The target is the bacterial tRNA threonylcarbamoyladenosine biosynthesis protein TsaE.

Target sequence: MPSRRLLADETATRTAGGKLARLVKPPLFVALKGELGAGKTTFAGGFAAGLGHKGAVASPTFAMVNEYRKLTPRVVHMDLYRAGPLDLPGLALEEYFEDAGAVCLVEWPENAGDLLPKDRLEVTLHHAKEGRTLAWHGTGARSKALAAKWRP

Starting minibinder sequence: FDSAEEAFKELIEAPRRNPKNAIKIKLEVLAKIRKELSPEQLKEFRRIQKKYAKEKYGLKEID

The predicted pose of the binder on its target:
């Protein structure tokens, strides 16, 4: 049964991302689900900031992949909103997913289907009357251990 | 496969011959590539794949 929490505002969403960043060890894959505007990019920005990134974080919707090479661990932020099944072969996603030194944050992971790693942290954000609901669970041993430790 | 270039061409073309199964086919072709290519050929294959992705989809590196 997935864990759930109410996030009161944008700052809470950003803080949840930063708290996760403090716990991660690579490799890690985070599947960020939720409707448009539900806070996925705010969460990713908080995550990057938690690792020391100082700049703005925007969704890579058109570029599909933003790679933050100076962070430790390295962060790969993907947005697959525009990715059709015939785009996936050329994107080299599996190389990013298999990178032992990286953490992947993937928005719209549904579009990658079975390409996704089996061991992943699934994070879902939904609009709520006031703020957002956050739900999370792991699908494998490493992600389940992380899900149990994470206190967004 | 005889070369990294041939392997990459098949990775792109095979899914197009059966779009309904594109993801499954990509996974099958990748498994074959990893099994059949030498380490040097696989390194070249990944270079070709990344170049294609950068040119077609505009991958960004953030500093």
């Amino acid at each position: 049964m997935p864990s759930r929490r109410l996030l009161a505002d944008e700052t809470a969403t950003r803080t949840a991302g930063g708290k996760l960043a403090r716990l991660v060890k690579p490799p890690l894959f985070v599947a960020l689900k939720g409707e448009l505007g539900a806070g996925k990019t705010t969460f990713a920005g908080g995550f990057a900031a938690g690792l020391g990134h100082k700049g703005a974080v925007a969704s890579p919707t058109f570029a599909m992949v933003n790679e933050y090479r100076k962070l430790t661990p390295r962060v790969v932020h993907m947005d697959l909103y525009r990715a059709g099944p015939l785009d996936l072969p050329g994107l080299a996603l599996e190389e990013y997913f298999e990178d032992a030194g990286a953490v992947c944050l993937v928005e719209w992971p549904e579009n990658a289907g079975d390409l996704l790693p089996k061991d992943r942290l699934e994070v879902t954000l939904h609009h709520a009357k006031e703020g957002r609901t956050l739900a999370w669970h792991g699908t494998g041993a490493r992600s389940k251990a992380l899900a149990a430790k994470w206190r967004p | 496969f005889d070369s990294a270039e041939e392997a990459f061409k098949e990775l792109i073309e095979a899914p197009r011959r059966n779009p309904k199964n594109a993801i499954k086919i990509k996974l099958e072709v990748l498994a074959k590539i990893r099994k059949e290519l030498s380490p040097e050929q696989l390194k070249e294959f990944r270079r070709i794949q990344k170049k294609y992705a950068k040119e077609k989809y505009g991958l960004k590196e953030i500093d």

Every structure and effect on binding here is a computed prediction, presumably a reasonable guess, and none is a measurement.

Consider Q49R, in the binder's third helix. Does it raise, lower, or preserve binding to the target? It is predicted to preserve it. Arginine adds length and a positive charge, but the binder cannot be placed reliably on the target with either residue, so there are no contacts to compare. The starting design remains the running best.

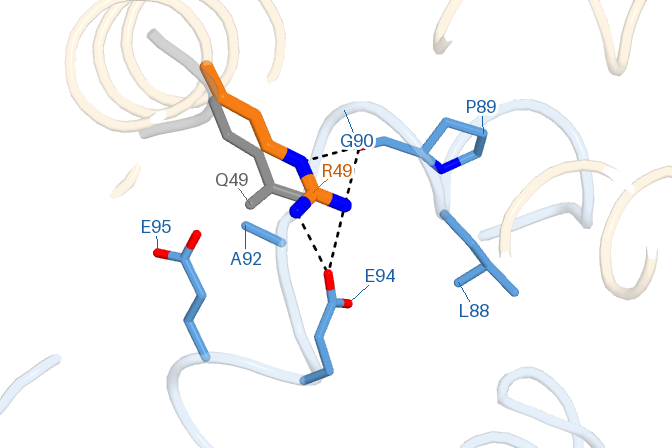
Q49R, with the old side chain in gray, the new one in orange, and target residues including P89, A92, E94 and E95 in blue. The close-ups each come from a single predicted structure, whose polar contacts are dashed; the text counts only contacts that most of the models share.

Would the E61I variant be a stronger or a weaker candidate for binding the target? Neither; it seems equivalent in the prediction. An acidic residue in the binder's strand becomes a branched, hydrophobic one. Isoleucine generally suits strands, but the binder still has no dependable position on the target, and the change is dropped.

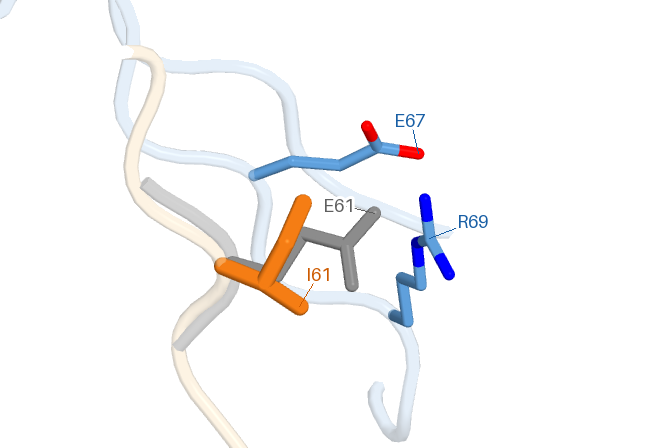
E61I, shown with target E67 and R69.

Does K26M give the target a stronger partner than the running best? Yes, a far stronger one is predicted. The binder now takes up a well-defined position, with M26 in its second helix lying against target L88, P89 and L115. Burying lysine's charge in this hydrophobic patch would presumably be costly, whereas methionine offers similar reach without the charge. This design becomes the running best.

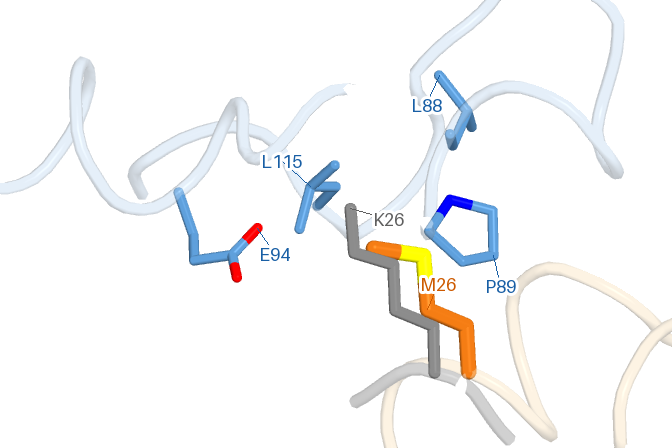
K26M, shown with target L88, P89, E94 and L115.

Does R16V weaken or strengthen binding to the target? Neither; predicted binding is steady. R16, in the binder's first helix, rests against target L86, which the shorter valine only grazes. Meanwhile, binder P15 gains contact with target P89. The two shifts may offset each other, or the L86 contact may matter little. The running best keeps R16.

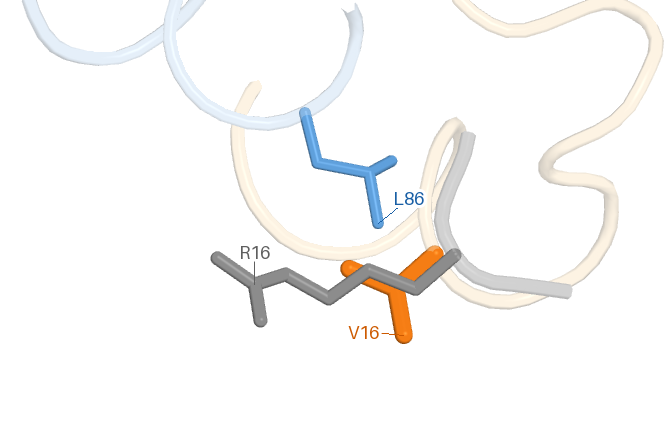
R16V, shown with target L86.

Consider A22Y+Q49L. Does the pair raise, lower, or preserve binding? It lowers predicted binding sharply. In the running best, binder A22 in the second helix touches target P85, while binder Q49 lies against target A92 and hydrogen-bonds to E94. With both changed, the binder loses its reliable placement. Tyrosine may be too bulky and leucine cannot make that hydrogen bond, but their effects cannot be separated. Neither is kept.

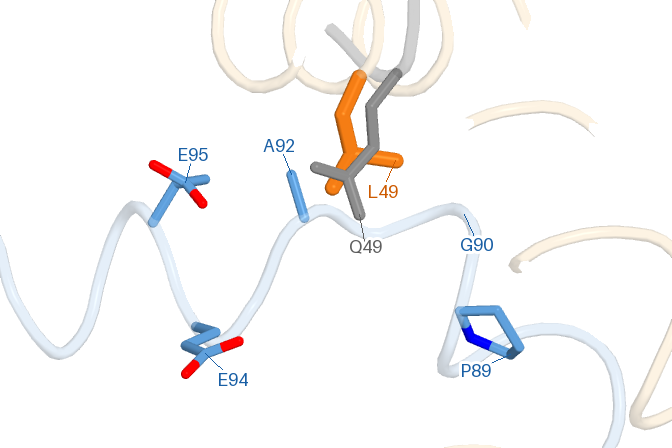
Q49L, shown with target P89, G90, A92, E94 and E95.

Would R34N+I62Y be a stronger or a weaker candidate? Weaker, the prediction suggests. R34, in the binder's second helix, forms a salt bridge with target E98, whereas the short, neutral asparagine makes no lasting contact. In the binder's strand, Y62 keeps isoleucine's contacts with target N66 and Y68 and its backbone hydrogen bond with E67, and adds a backbone bond with R69. The lost salt bridge is a plausible cause, though tyrosine could contribute too. Both changes are dropped.

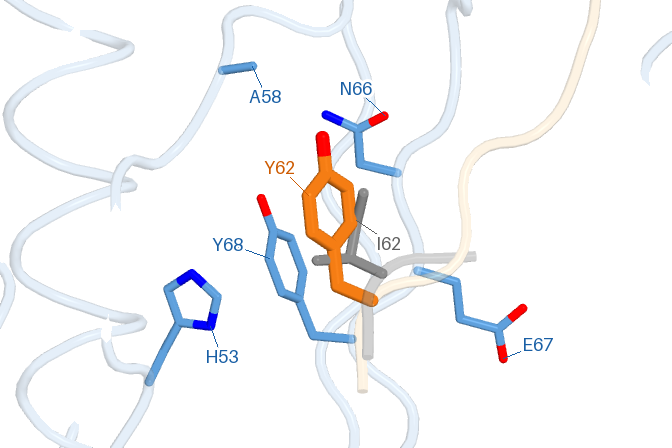
I62Y, shown with target H53, N66, E67 and Y68.

Can you tell whether A53Y gives the target a stronger partner than the running best? It is predicted to give a much weaker one. A53, in the binder's third helix, sits against target L91. With tyrosine there, the binder no longer docks in a clear position. Alanine's methyl group probably fits a space too tight for an aromatic ring, and A53 stays.

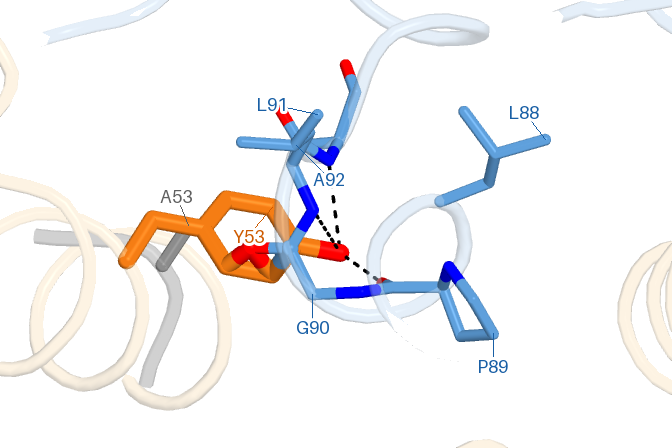
A53Y, shown with the target stretch from L88 to A92.

Does L59M weaken or strengthen binding? Neither; it holds steady in the model. In the loop after the binder's third helix, leucine and methionine both lie against target V65 and Y96. These hydrophobic side chains are similar in size and appear to do the same job, so the running best is unchanged.

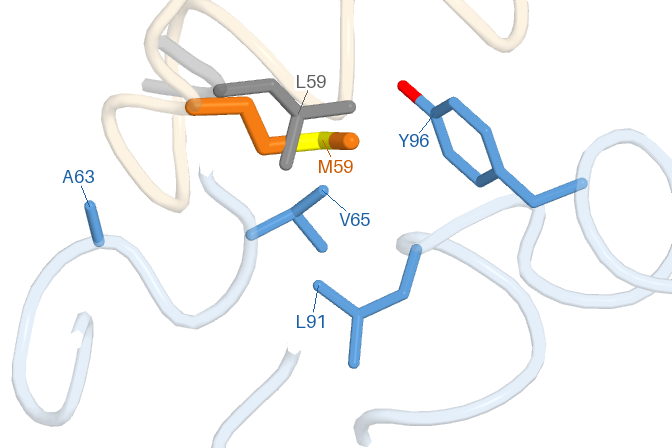
L59M, shown with target A63, V65, L91 and Y96.

Consider M26Y+R46Y. Does it raise, lower, or preserve binding? It preserves it, as computed. Binder Y26 covers target L88, P89 and L115 as methionine does, and adds a hydrogen bond to E94. In the third helix, binder Y46 still touches target E95 but gives up arginine's salt bridge to it. Binder Q49 also gains a hydrogen bond to the backbone of target P89. Gains and losses may cancel, and the pair is not carried forward.

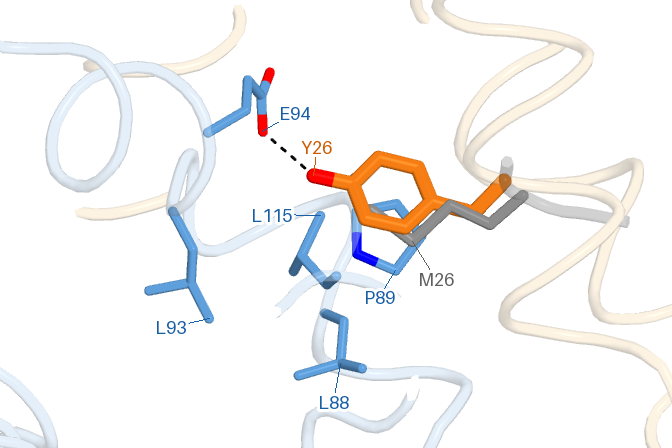
M26Y, shown with target L88, P89, E94 and L115.

Would L30V+L59R make a stronger or a weaker candidate? Weaker, it seems from the model. L30, in the binder's second helix, leans on target E94, which valine scarcely reaches. Binder R59 retains the contacts with target V65 and Y96 and adds hydrogen bonds to Y96 and the backbone of L91. Those bonds may not repay the cost of putting a charge in hydrophobic surroundings, or the shorter residue at 30 may be responsible. Neither change is kept.

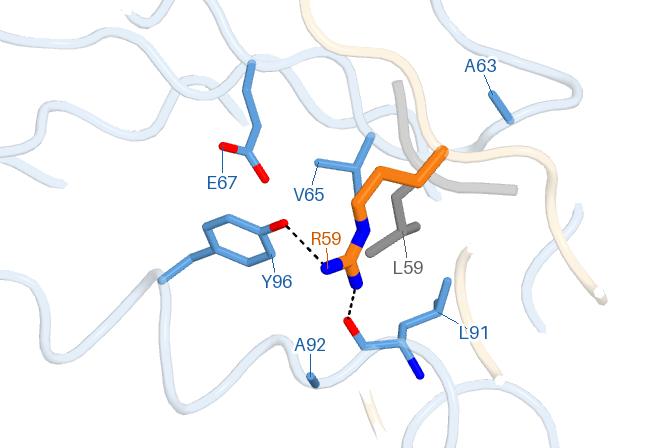
L59R, shown with target V65, E67, L91 and Y96.

Does L27M offer the target a stronger partner than the running best? No, an equivalent one is expected. L27, in the binder's second helix, touches target D114, and methionine extends to L115 as well. The extra contact brings no evident benefit, so the running best retains leucine.

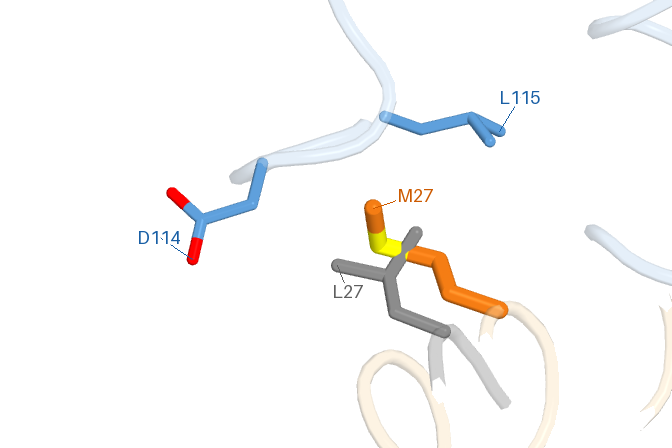
L27M, shown with target D114 and L115.

Does Y57D weaken or strengthen binding? It greatly weakens predicted binding. Y57, at the end of the binder's third helix, nestles among target M64, D87, G90 and L91 and hydrogen-bonds to D87. Aspartate only brushes target F62 and A63. Binder A53 also loses target L91, although binder G58 gains a backbone hydrogen bond with target V65. A small acid probably leaves the ring's space unfilled and may be repelled by D87. Y57 stays.

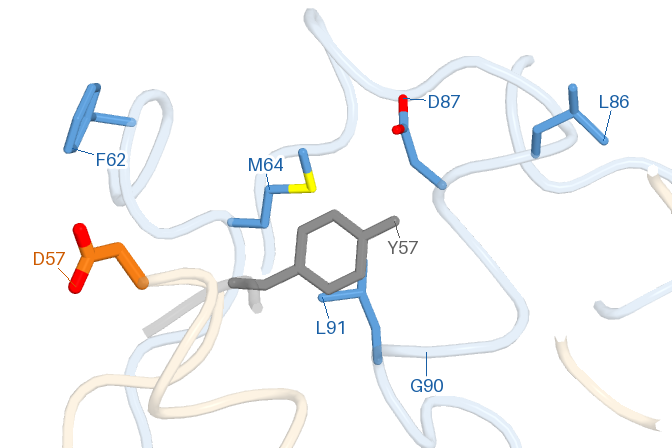
Y57D, shown with target F62, M64, D87, G90 and L91.

Consider L59I+D63N. Does this raise, lower, or preserve binding? It raises it, according to the prediction. Binder I59 stays against target V65 but trades Y96 for E67. At the binder's tail, D63 only skims target K70, and N63 is in similarly faint contact with H53 and K70. Isoleucine's preference for an extended backbone may help beside the binder's strand, but the contacts give no clear explanation, and this design alone cannot divide the credit. Both changes join K26M in the running best.

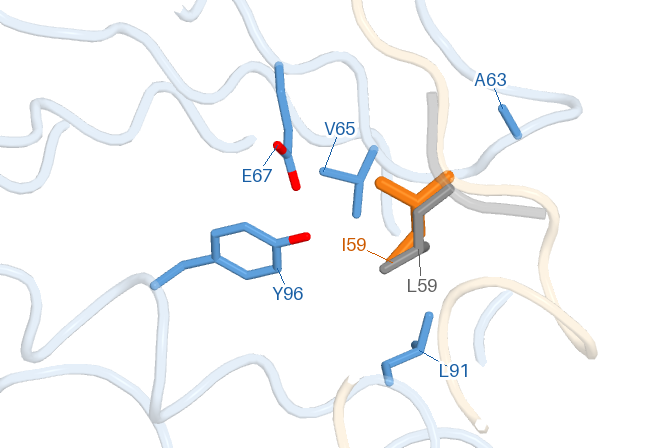
L59I, shown with target A63, V65, E67 and Y96.

Would the Y57S variant be a stronger or a weaker candidate? Far weaker, by prediction. Serine loses tyrosine's hydrogen bonds to the side chain and backbone of target D87 and makes only glancing contact with F62, A63, M64 and L91. Binder F8, I23 and K60 pick up contacts, while binder L11 and R46 lose their close fit against target P89 and E95, respectively. Since serine is neutral, the missing tyrosine, more than charge, is the likely problem shared with Y57D. The change is dropped.

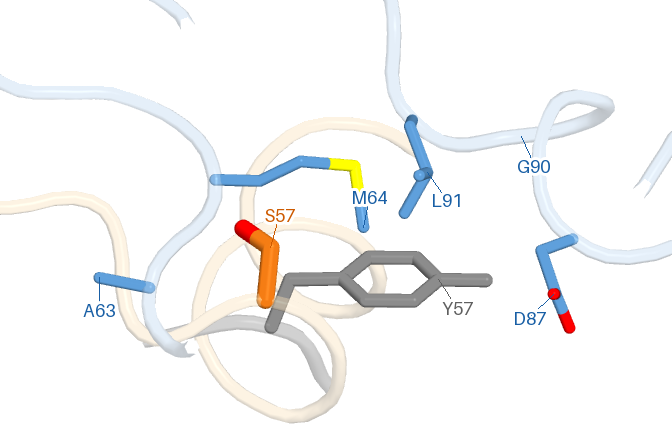
Y57S, shown with target A63, M64, D87, G90 and L91.

Does Q49R, made on the present running best, give the target a stronger partner? Yes, a stronger one is predicted. Binder Q49 touches target A92 and hydrogen-bonds to E94. Arginine keeps the A92 contact, forms salt bridges with E94 and E95, and hydrogen-bonds to the backbone of P89, though binder R46 loses its own salt bridge to E95. A long, positive side chain appears to suit this acidic patch. The same change makes no difference in the starting design, perhaps because it helps only once the binder is anchored. R49 enters the running best.

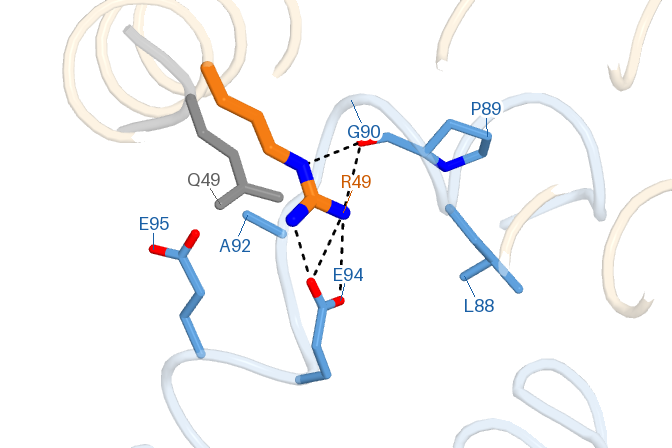
Q49R, shown with target P89, A92, E94 and E95.

Does Y52S weaken or strengthen binding? Neither; computed binding is about the same. Y52, in the binder's third helix, lies over target G90, while serine has no persistent contact with the target. This ring seems dispensable, unlike the more enclosed one at binder position 57. With nothing gained, Y52 remains.

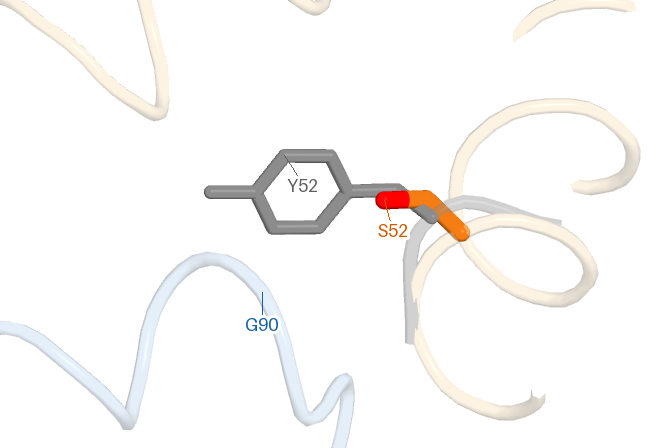
Y52S, shown with target G90.

Consider P15I. Does it raise, lower, or preserve binding? It is expected to lower it. P15, in the binder's first helix, touches target P89, and isoleucine reaches L86 too. Binder F8 gains target G90 and binder I23 gains target A112 and G113, but binder R16 loses L86. These contacts do not readily explain the decline; proline may hold a useful local backbone shape. P15 stays.

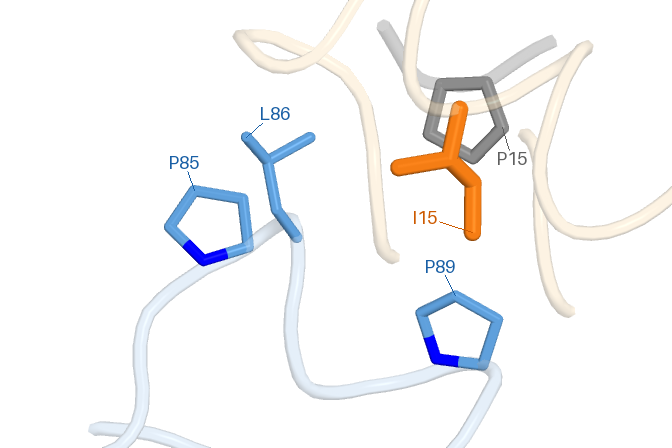
P15I, shown with target P85, L86 and P89.

Would N63D be a stronger or a weaker candidate? Neither; it is modelled as equivalent. The binder's last residue returns to aspartate and, like asparagine, only grazes target H53 and K70. This suggests that L59I supplies the benefit of L59I+D63N. The running best keeps N63.

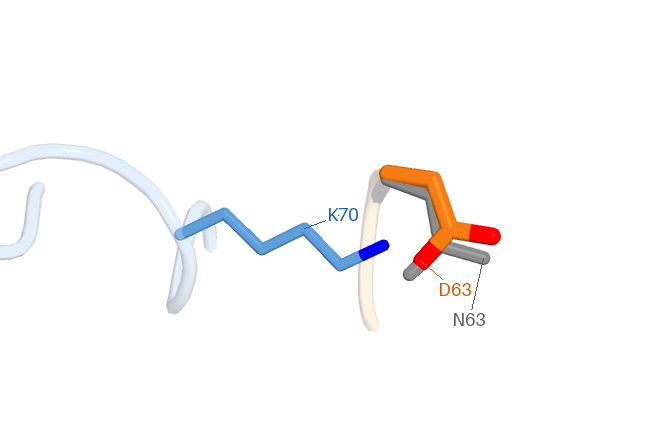
N63D, shown with target K70.

Can you tell whether M26V+Y57E gives the target a stronger partner than the running best? The prediction is a far weaker one. Binder V26 keeps target P89 but no longer reaches L88 or L115. Binder E57 loses tyrosine's contacts, including the hydrogen bond to target D87, and merely brushes F62 and A63. Binder P15, A22 and A53 also lose contacts, while R46, G58 and I59 gain some. Judging by the other changes at 57, losing tyrosine could be enough, so valine's share is unknown. Neither is kept.

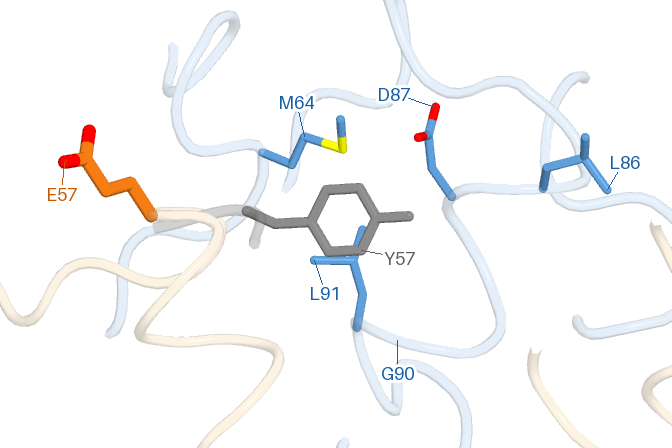
Y57E, shown with target M64, L86, D87, G90 and L91.

The best design overall is K26M+Q49R+L59I+D63N, which has a confidently modelled interface and is predicted to bind far better than the start.

Final sequence: FDSAEEAFKELIEAPRRNPKNAIKIMLEVLAKIRKELSPEQLKEFRRIRKKYAKEKYGIKEIN

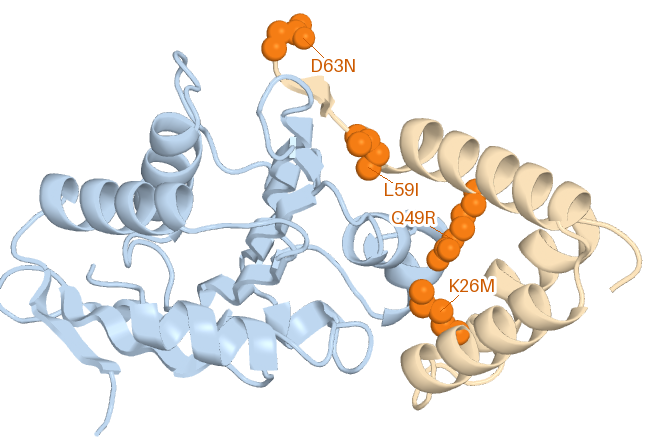
The whole final complex, with the target in pale blue, the binder in pale orange, and side chains that differ from the start as orange spheres.

The predictions favor a binder that fits closely around the target's P85 to A92 stretch. Binder position 26 needs an uncharged side chain that reaches the hydrophobic patch of target L88, P89 and L115: methionine serves, and tyrosine appears tolerated alongside R46Y. Position 57 favors tyrosine, with its ring against target M64, G90 and L91 and a hydrogen bond to D87. Nearby, the binder does best with a small alanine at 53 and proline at 15.

Around this core, the predictions favor arginine at binder position 49, facing target E94 and E95, and probably at 34, facing E94 and E98. They also favor a hydrophobic residue at 59, apparently isoleucine, leading into the short binder strand that pairs with the backbone of target V65 and E67. Binder positions 16, 27, 52 and 63 tolerate the changes tried.

The things to avoid in the binder are lysine at 26, a bulky ring at 53, small or acidic residues at 57, and isoleucine at 15. A22Y+Q49L, R34N+I62Y and L30V+L59R are disfavored as pairs, with the blame unresolved. Added contacts alone are a poor guide, since several designs gain them with no improvement in predicted binding.